The binder in this study covered a largely nonpolar stretch of its target, made up of a short helix, the loops on either side and parts of the neighboring strands. The target was a pyridoxamine 5'-phosphate oxidase family protein from Actinomycetota, possibly a single domain of it, and the binder was a helical minibinder of 74 residues. All structures and binding effects described here were computed, and would need experiments to confirm them.

Target sequence: MVTRQLDERECWSALRHASVGRVAIVVDGKPEIFPVNHVVDAATVVFRTAAGTKLRAAAERQPAAFEVDGWEEHEAYSVVVHGRLSQITHPEQLIETLGLSLAPWESSPKGSFVRLEPDRISGRRFVRVGPGHWAPDPFDKW

Starting binder: MSKEDLIDFLDQLLEAFKDEGYSPDSIKIVQDMIKIIEENDEPTQEQLQEYYKEFKDILREVVKEHREEKKKEQ

A model of the two together, with the target as the first chain:
Amino acid sequence: MVTRQLDERECWSALRHASVGRVAIVVDGKPEIFPVNHVVDAATVVFRTAAGTKLRAAAERQPAAFEVDGWEEHEAYSVVVHGRLSQITHPEQLIETLGLSLAPWESSPKGSFVRLEPDRISGRRFVRVGPGHWAPDPFDKW
Amino acid sequence: MSKEDLIDFLDQLLEAFKDEGYSPDSIKIVQDMIKIIEENDEPTQEQLQEYYKEFKDILREVVKEHREEKKKEQ
Repeated sequence: MVTRQLDERECWSALRHASVGRVAIVVDGKPEIFPVNHVVDAATVVFRTAAGTKLRAAAERQPAAFEVDGWEEHEAYSVVVHGRLSQITHPEQLIETLGLSLAPWESSPKGSFVRLEPDRISGRRFVRVGPGHWAPDPFDKW
Repeated sequence: MSKEDLIDFLDQLLEAFKDEGYSPDSIKIVQDMIKIIEENDEPTQEQLQEYYKEFKDILREVVKEHREEKKKEQ
């Protein structure tokens, strides 16, 4: 398998087409990862979440990462966005989310809208070399 | 997006209106939107898209009017 870095345009395209994403935050010095349904809105990532840890992190404008990955017949990719969370609470911002394809990942019917404001985006593409095989770890020695 | 998703959004917007001191008329507009949707037991995707479009335009005007009223109070 051969890997290459995605450029910024490719990264945003991957984010728009991914079905599932994962938000990562730090809670009491420990990393936490949560699956969310997301949408790309301009150059940000928006998702809904129930009350709790993710919502508190957004209220505190904490650093966060968001990751998507996917695969096609002969390719796989992974994209990571780093940025800060913020809660979408003002009516003028909430209204602009209307019609975005957002559903809560959790089963709660009442979730708050959260935005990841990016400061860095990066991605990699992997080409499959054969069934169930990926390029070897570069630290694998012979 | 489902009928429940649209109602959940409008419920959240209603709470945001209350939190930011929107007028009773503005609150009633959102409440009436919820009632319109609830009265349609099985909306088609086409009907849901019409709701999104029409409601968004109305809500933009409500928000604009509220912002202008806040500026006059300063």

Below, Arg48 and every residue numbered above 74 belong to the target, and all others to the binder. The target's helix presented Pro91, Leu94, Ile95 and Leu98 beside the acidic Glu92 and Glu96, with Phe113 and Arg48 on nearby strands. From the binder's first helix, Phe9 and Leu13 lay against this nonpolar surface, Gln12 rested on Phe113, and Glu20 hydrogen-bonded to His90. From its third helix, Leu59 and Val63 touched Ile95, while Lys56 and Arg60 formed salt bridges with Glu96. Each design was made from the best one so far, called the template, and compared with it.

Tyr22Phe with Val63Ile came out behind in the prediction. Both new side chains kept their old partners, Pro91 for position 22 and Pro91, Glu92 and Ile95 for position 63. Elsewhere, Phe9 reached Ile95, but Lys56 lost its hydrogen bond to the backbone of the target's Leu98. A small shift in seating may have been responsible, though neither mutation could be singled out.

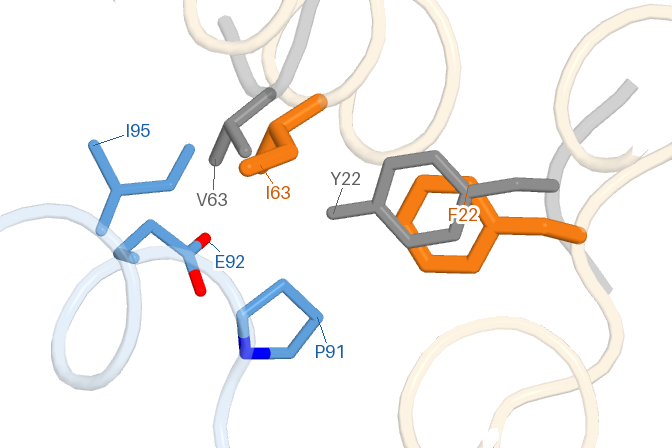
Val63Ile and Tyr22Phe near Pro91, Glu92 and Ile95, with old side chains in gray, new ones in orange and target residues in blue. Only one of the repeated predictions is pictured each time, with dashes for its possible hydrogen bonds; the text counts only contacts that most of the models share.

Asp5Gly left computed binding about where it was. The aspartate had only grazed the target's Arg48 and Leu102, and glycine made no lasting contact, which suggested that the acid had contributed little. The starting binder remained the template.

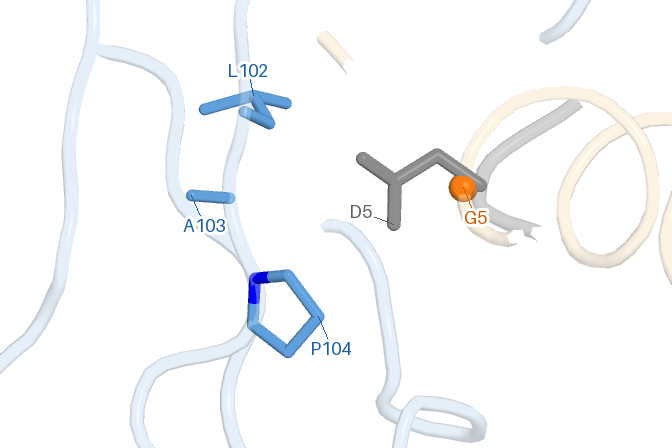
Asp5Gly near the target's Leu102, Ala103 and Pro104.

With Ala16Ile and Arg60Asp, predicted affinity fell sharply. The complex could not be modelled with confidence, so any explanation was tentative. Ala16 had sat against the target's Pro91, where a branched side chain might not fit, and Arg60 had paired with Glu96, which an aspartate would tend to repel.

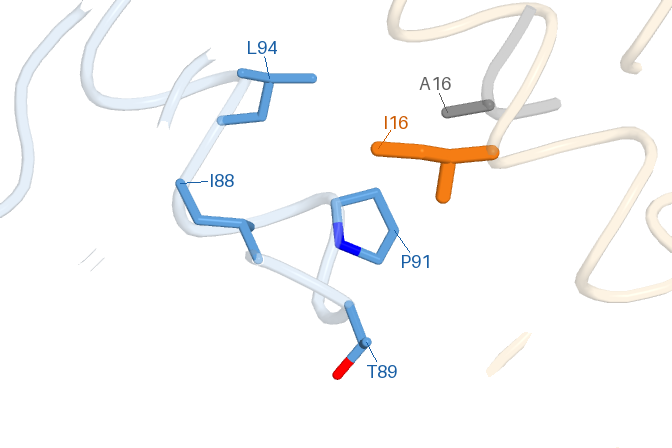
Ala16Ile near the target's Ile88, Thr89, Pro91 and Leu94.

Asp5Tyr raised predicted affinity. Where the aspartate had hardly reached the target, tyrosine lay against Arg48, Ser101 and Phe113 and hydrogen-bonded to Ser101. An aromatic ring suits both a phenylalanine neighbor and the flat end of an arginine, so the gain probably came from covering this unused surface. This design became the template.

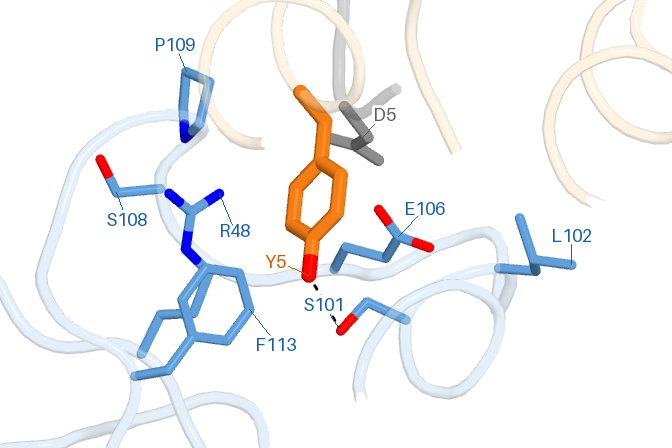
Asp5Tyr among target residues including Arg48, Ser101 and Phe113.

Computed binding went up when Tyr52Ala was combined with Lys56Arg, and both were carried forward. Tyr52 had rested on the target's Leu98 and Leu102, whereas alanine merely brushed Leu98. Arg56 kept the lysine's contacts with Ile95 and Leu98 but lost the salt bridge to Glu96 and the hydrogen bond to the Leu98 backbone. These losses did not explain the gain, although they showed that the design could do without those interactions.

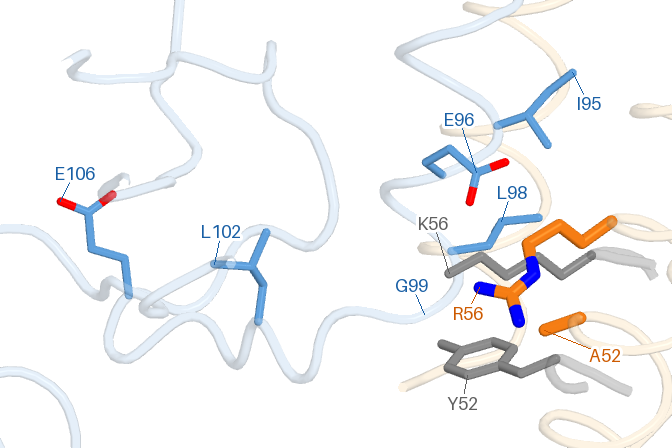
Lys56Arg and Tyr52Ala near the target's Ile95, Glu96, Leu98 and Leu102.

The design carrying Leu6Ile and Arg56Tyr came out behind the template in the prediction. Position 6 lost its faint contact with the target's Leu98. Tyr56 stayed on Ile95 and hydrogen-bonded to Glu96, but it left Leu98, and the salt bridge from Arg60 to Glu96 disappeared. New contacts from Ser2 to Glu106 and from Tyr5 to Pro109 evidently did not compensate, and reduced coverage of Leu98 was one possible cause.

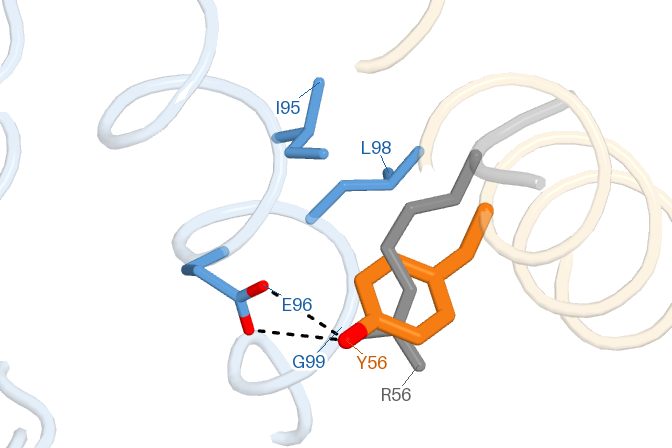
Arg56Tyr near the target's Ile95, Glu96, Leu98 and Gly99.

Phe9Val made no clear difference to predicted affinity and was not kept. Valine still touched the target's Leu98 and Phe113 but no longer reached Leu94. Meanwhile Gln12 took up Leu94, Leu10 met Leu98, and Tyr5 hydrogen-bonded to the backbone of Thr97. The neighbors seemed to make up for the smaller side chain.

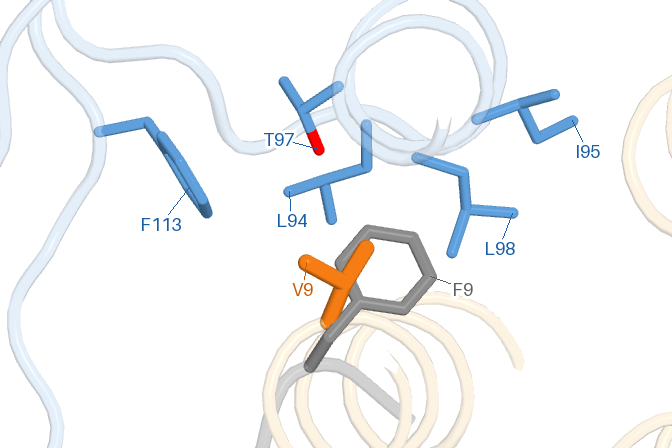
Phe9Val near the target's Leu94, Leu98 and Phe113.

Ser2Thr with Arg60Leu came out ahead in the prediction and became the new template. Position 2 stayed marginal, exchanging a light touch on the target's Pro109 for one on Ser107. At position 60, the salt bridge with Glu96 gave way to leucine resting on Ile95, a contact that Val63 now lost. Exposed salt bridges compete with water and are often worth less than buried nonpolar surface. That made the leucine a plausible source of the gain, though it was never tested alone.

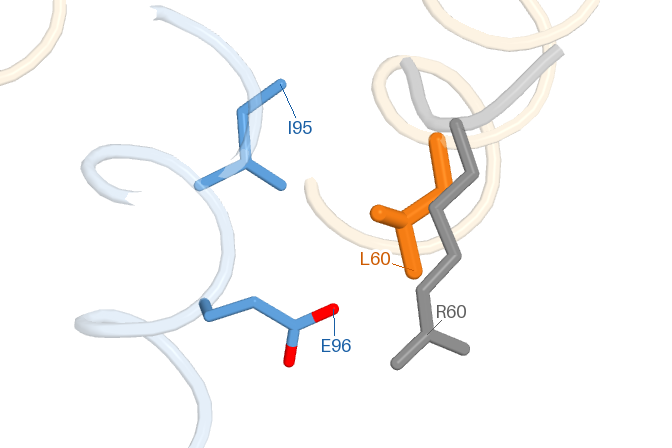
Arg60Leu near the target's Ile95 and Glu96.

Predicted affinity fell with Met1Ile and Leu13Gln. Met1 had only skimmed the target's Pro104, and isoleucine made no stable contact. Leu13 had nestled among Pro91, Leu94 and Ile95, and glutamine kept the latter two while hydrogen-bonding to the Pro91 backbone. Burying an amide in such oily surroundings costs it its water, which may have outweighed both the new bond and an added contact between Arg56 and Ile95.

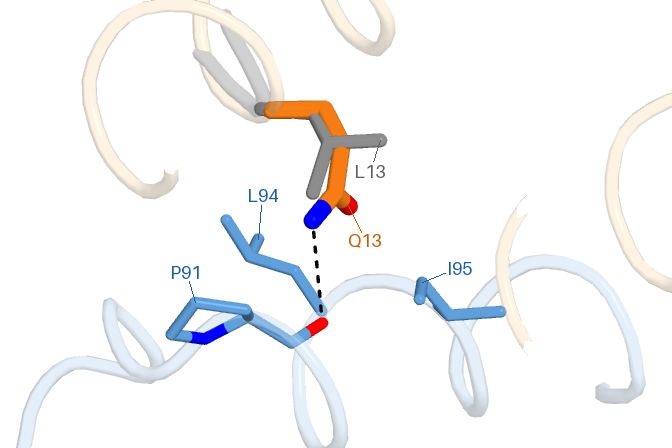
Leu13Gln near the target's Pro91, Leu94 and Ile95.

Gln12Ser together with Arg56Tyr sent computed binding far down. In this template, Gln12 lay on the target's Phe113 and hydrogen-bonded to the backbone of Gly111, and the shorter serine did neither. Tyr56 again left Leu98, this time for Ile95 and Gly99. Glu4 also lost Pro109 and Asp8 lost Lys110, suggesting that the first helix had loosened its hold on that target loop.

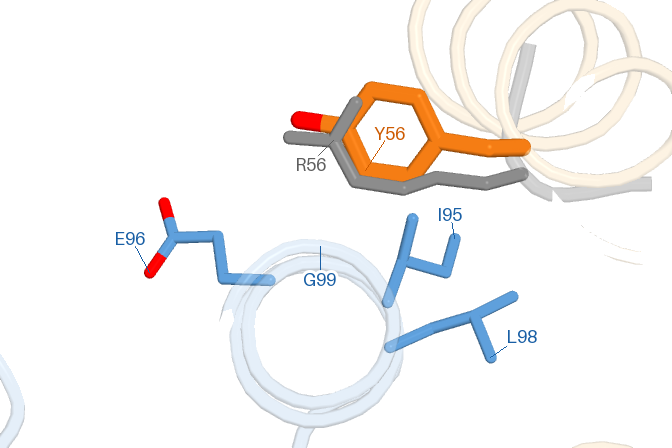
Arg56Tyr beside the target's Ile95, Glu96, Leu98 and Gly99.

After Arg67Trp, predicted affinity was essentially unchanged, and the template stayed. The arginine had formed a salt bridge with the target's Glu92, while tryptophan found no regular partner. This ion pair at the rim apparently counted for little.

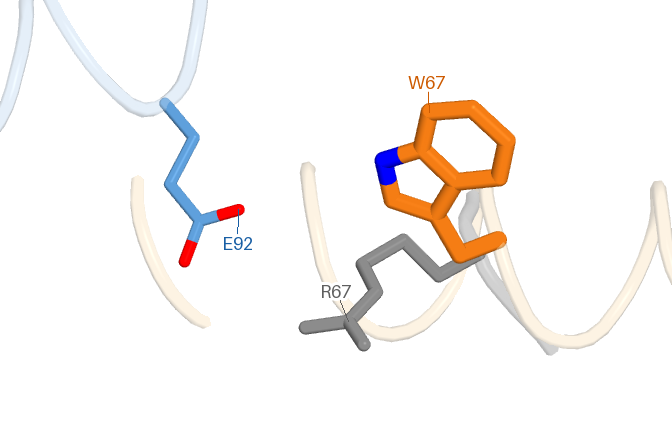
Arg67Trp near the target's Glu92.

Tyr5Gln with Leu6Lys came out far behind in the prediction. Gln5 stayed on the target's Arg48, touched Pro109 and hydrogen-bonded to the backbones of Glu106 and Ser108, but gave up Phe113. Lys6 lost the leucine's slight contact with Leu98, and Phe9 came off Ile95. The polar bonds seemed a poor exchange for aromatic packing. Since even aspartate and glycine had been accommodated at position 5 earlier, the new charge at position 6 may also have contributed to so large a drop.

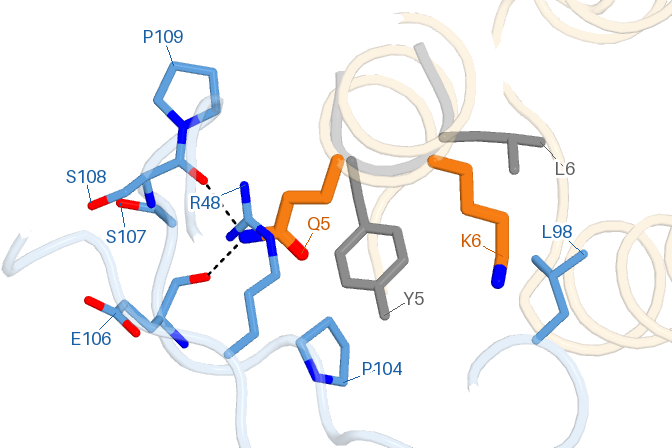
Tyr5Gln and Leu6Lys near target residues including Arg48, Leu98, Glu106, Ser108 and Pro109.

Computed binding held roughly level with Tyr22Arg and Arg56His, and neither was adopted. Arg22 kept the tyrosine's contact with the target's Pro91 and paired with Glu92, while Arg67 lost its own bridge to that residue. His56 retained Leu98 and added Ile95 and Gly99. Phe17 also reached Ile95, but Leu60 left it, and Glu20 sat near the like-charged Glu92. Gains and losses may simply have balanced.

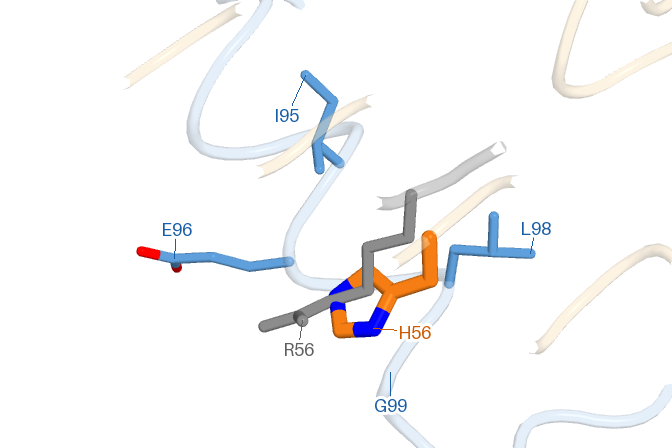
Arg56His near the target's Ile95, Glu96, Leu98 and Gly99.

Glu4Asp had no appreciable effect on predicted affinity, so Glu4 was retained. Both acids rested on the target's Pro109, and this edge position seemed indifferent to a slightly shorter side chain.

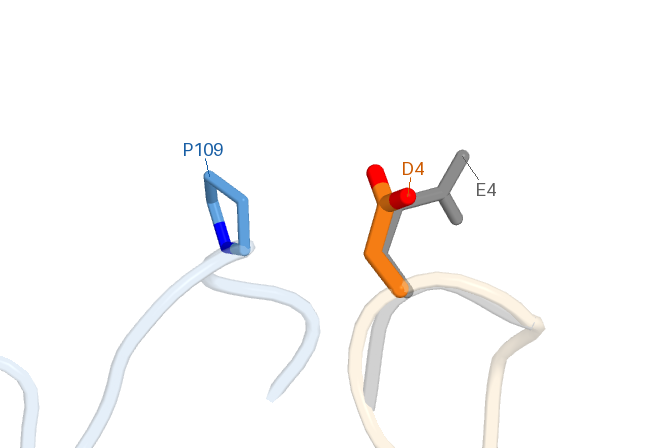
Glu4Asp near the target's Pro109.

Predicted affinity dropped steeply for Phe9Leu with Leu13Gln, and no reliable bound arrangement emerged. In the template, Phe9 spanned the target's Leu94, Ile95, Leu98 and Phe113, and Leu13 covered Pro91, Leu94 and Ile95. A smaller residue at position 9 had been tolerated earlier with Leu13 intact. Shrinking it while making its neighbor polar may have removed too much of the nonpolar core, although the uncertain model could not show this.

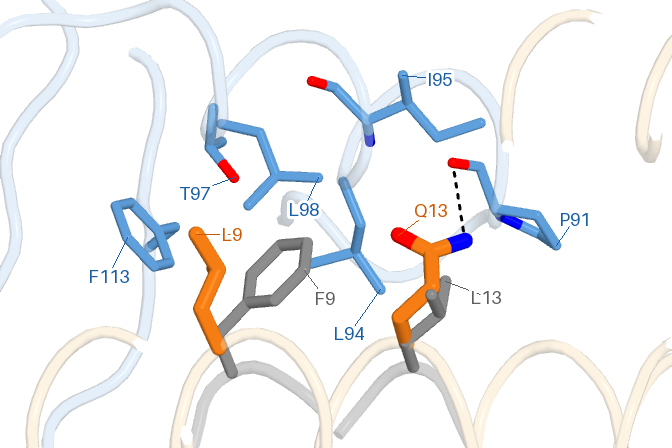
Phe9Leu and Leu13Gln near target residues including Pro91, Leu94, Ile95, Leu98 and Phe113.

Tyr5Trp brought computed binding down. Tryptophan kept the target's Arg48 and Phe113, added Leu98, Leu102 and Pro109, and made a backbone hydrogen bond with Arg48. However, although Asp8 now rested on Arg48, it lost its hydrogen bond to the Gly111 backbone, and Glu4 lost Pro109. The larger ring probably displaced its neighbors from that loop, so touching more of the target did not amount to a better fit.

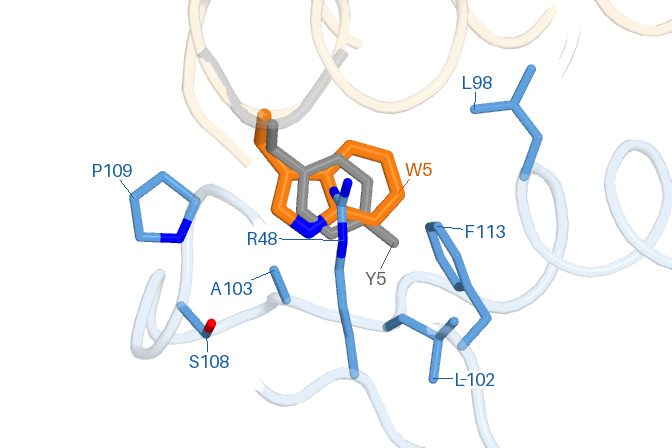
Tyr5Trp among target residues including Arg48, Leu98, Leu102, Pro109 and Phe113.

The combination of Gln12Gly and Arg56Ser fell far behind in the prediction. Glycine lost the glutamine's hold on the target's Gly111 and Phe113, and serine scarcely reached Ile95 or Leu98. Glu4 also left Pro109, and Phe9 left Ile95. Both helices had lost a long side chain at the interface, and glycine can destabilize a helix, so either mutation could have contributed.

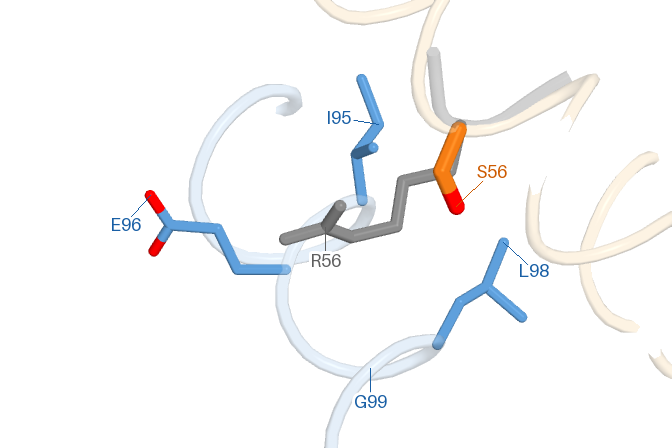
Arg56Ser near the target's Ile95, Glu96, Leu98 and Gly99.

The best design overall was therefore the template carrying Ser2Thr, Asp5Tyr, Tyr52Ala, Lys56Arg and Arg60Leu. It came out far ahead of the starting binder in the prediction, and its interface was modelled with confidence.

Final binder: MTKEYLIDFLDQLLEAFKDEGYSPDSIKIVQDMIKIIEENDEPTQEQLQEYAKEFRDILLEVVKEHREEKKKEQ

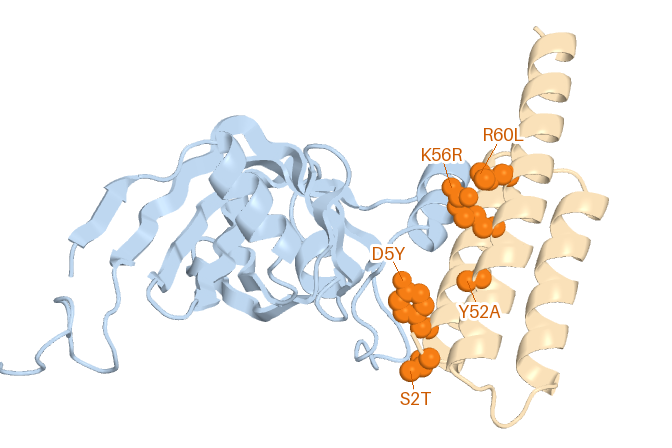
The whole final complex, with the target in pale blue, the binder in pale orange and the side chains that differ from the start as orange spheres.

Taken together, the predictions favored a binder that covered the target's Pro91, Leu94, Ile95, Leu98 and Phe113 with well-fitted nonpolar side chains. Leu13 and Phe9 formed the center, with valine tolerated at position 9. The clearest single gain came from tyrosine at position 5, against Arg48 and Phe113, where tryptophan appeared too large. Asp8 and Gln12 secured the target's loop through the Gly111 backbone, with Asp8 also pairing with Arg48. On the third helix, the predictions favored a side chain at position 56 that lay on Leu98, such as arginine or histidine, and leucines at 59 and 60 against Ile95. Salt bridges to Glu92 and Glu96 appeared dispensable, and positions 4 and 67 accepted the changes tried.

The predictions argued against glutamine at position 13, short side chains at 12, tyrosine at 56, and a bulkier residue at 16 combined with an acid at 60. Each of these was seen only in paired mutations, so the cautions were less certain than the preference for tyrosine at position 5.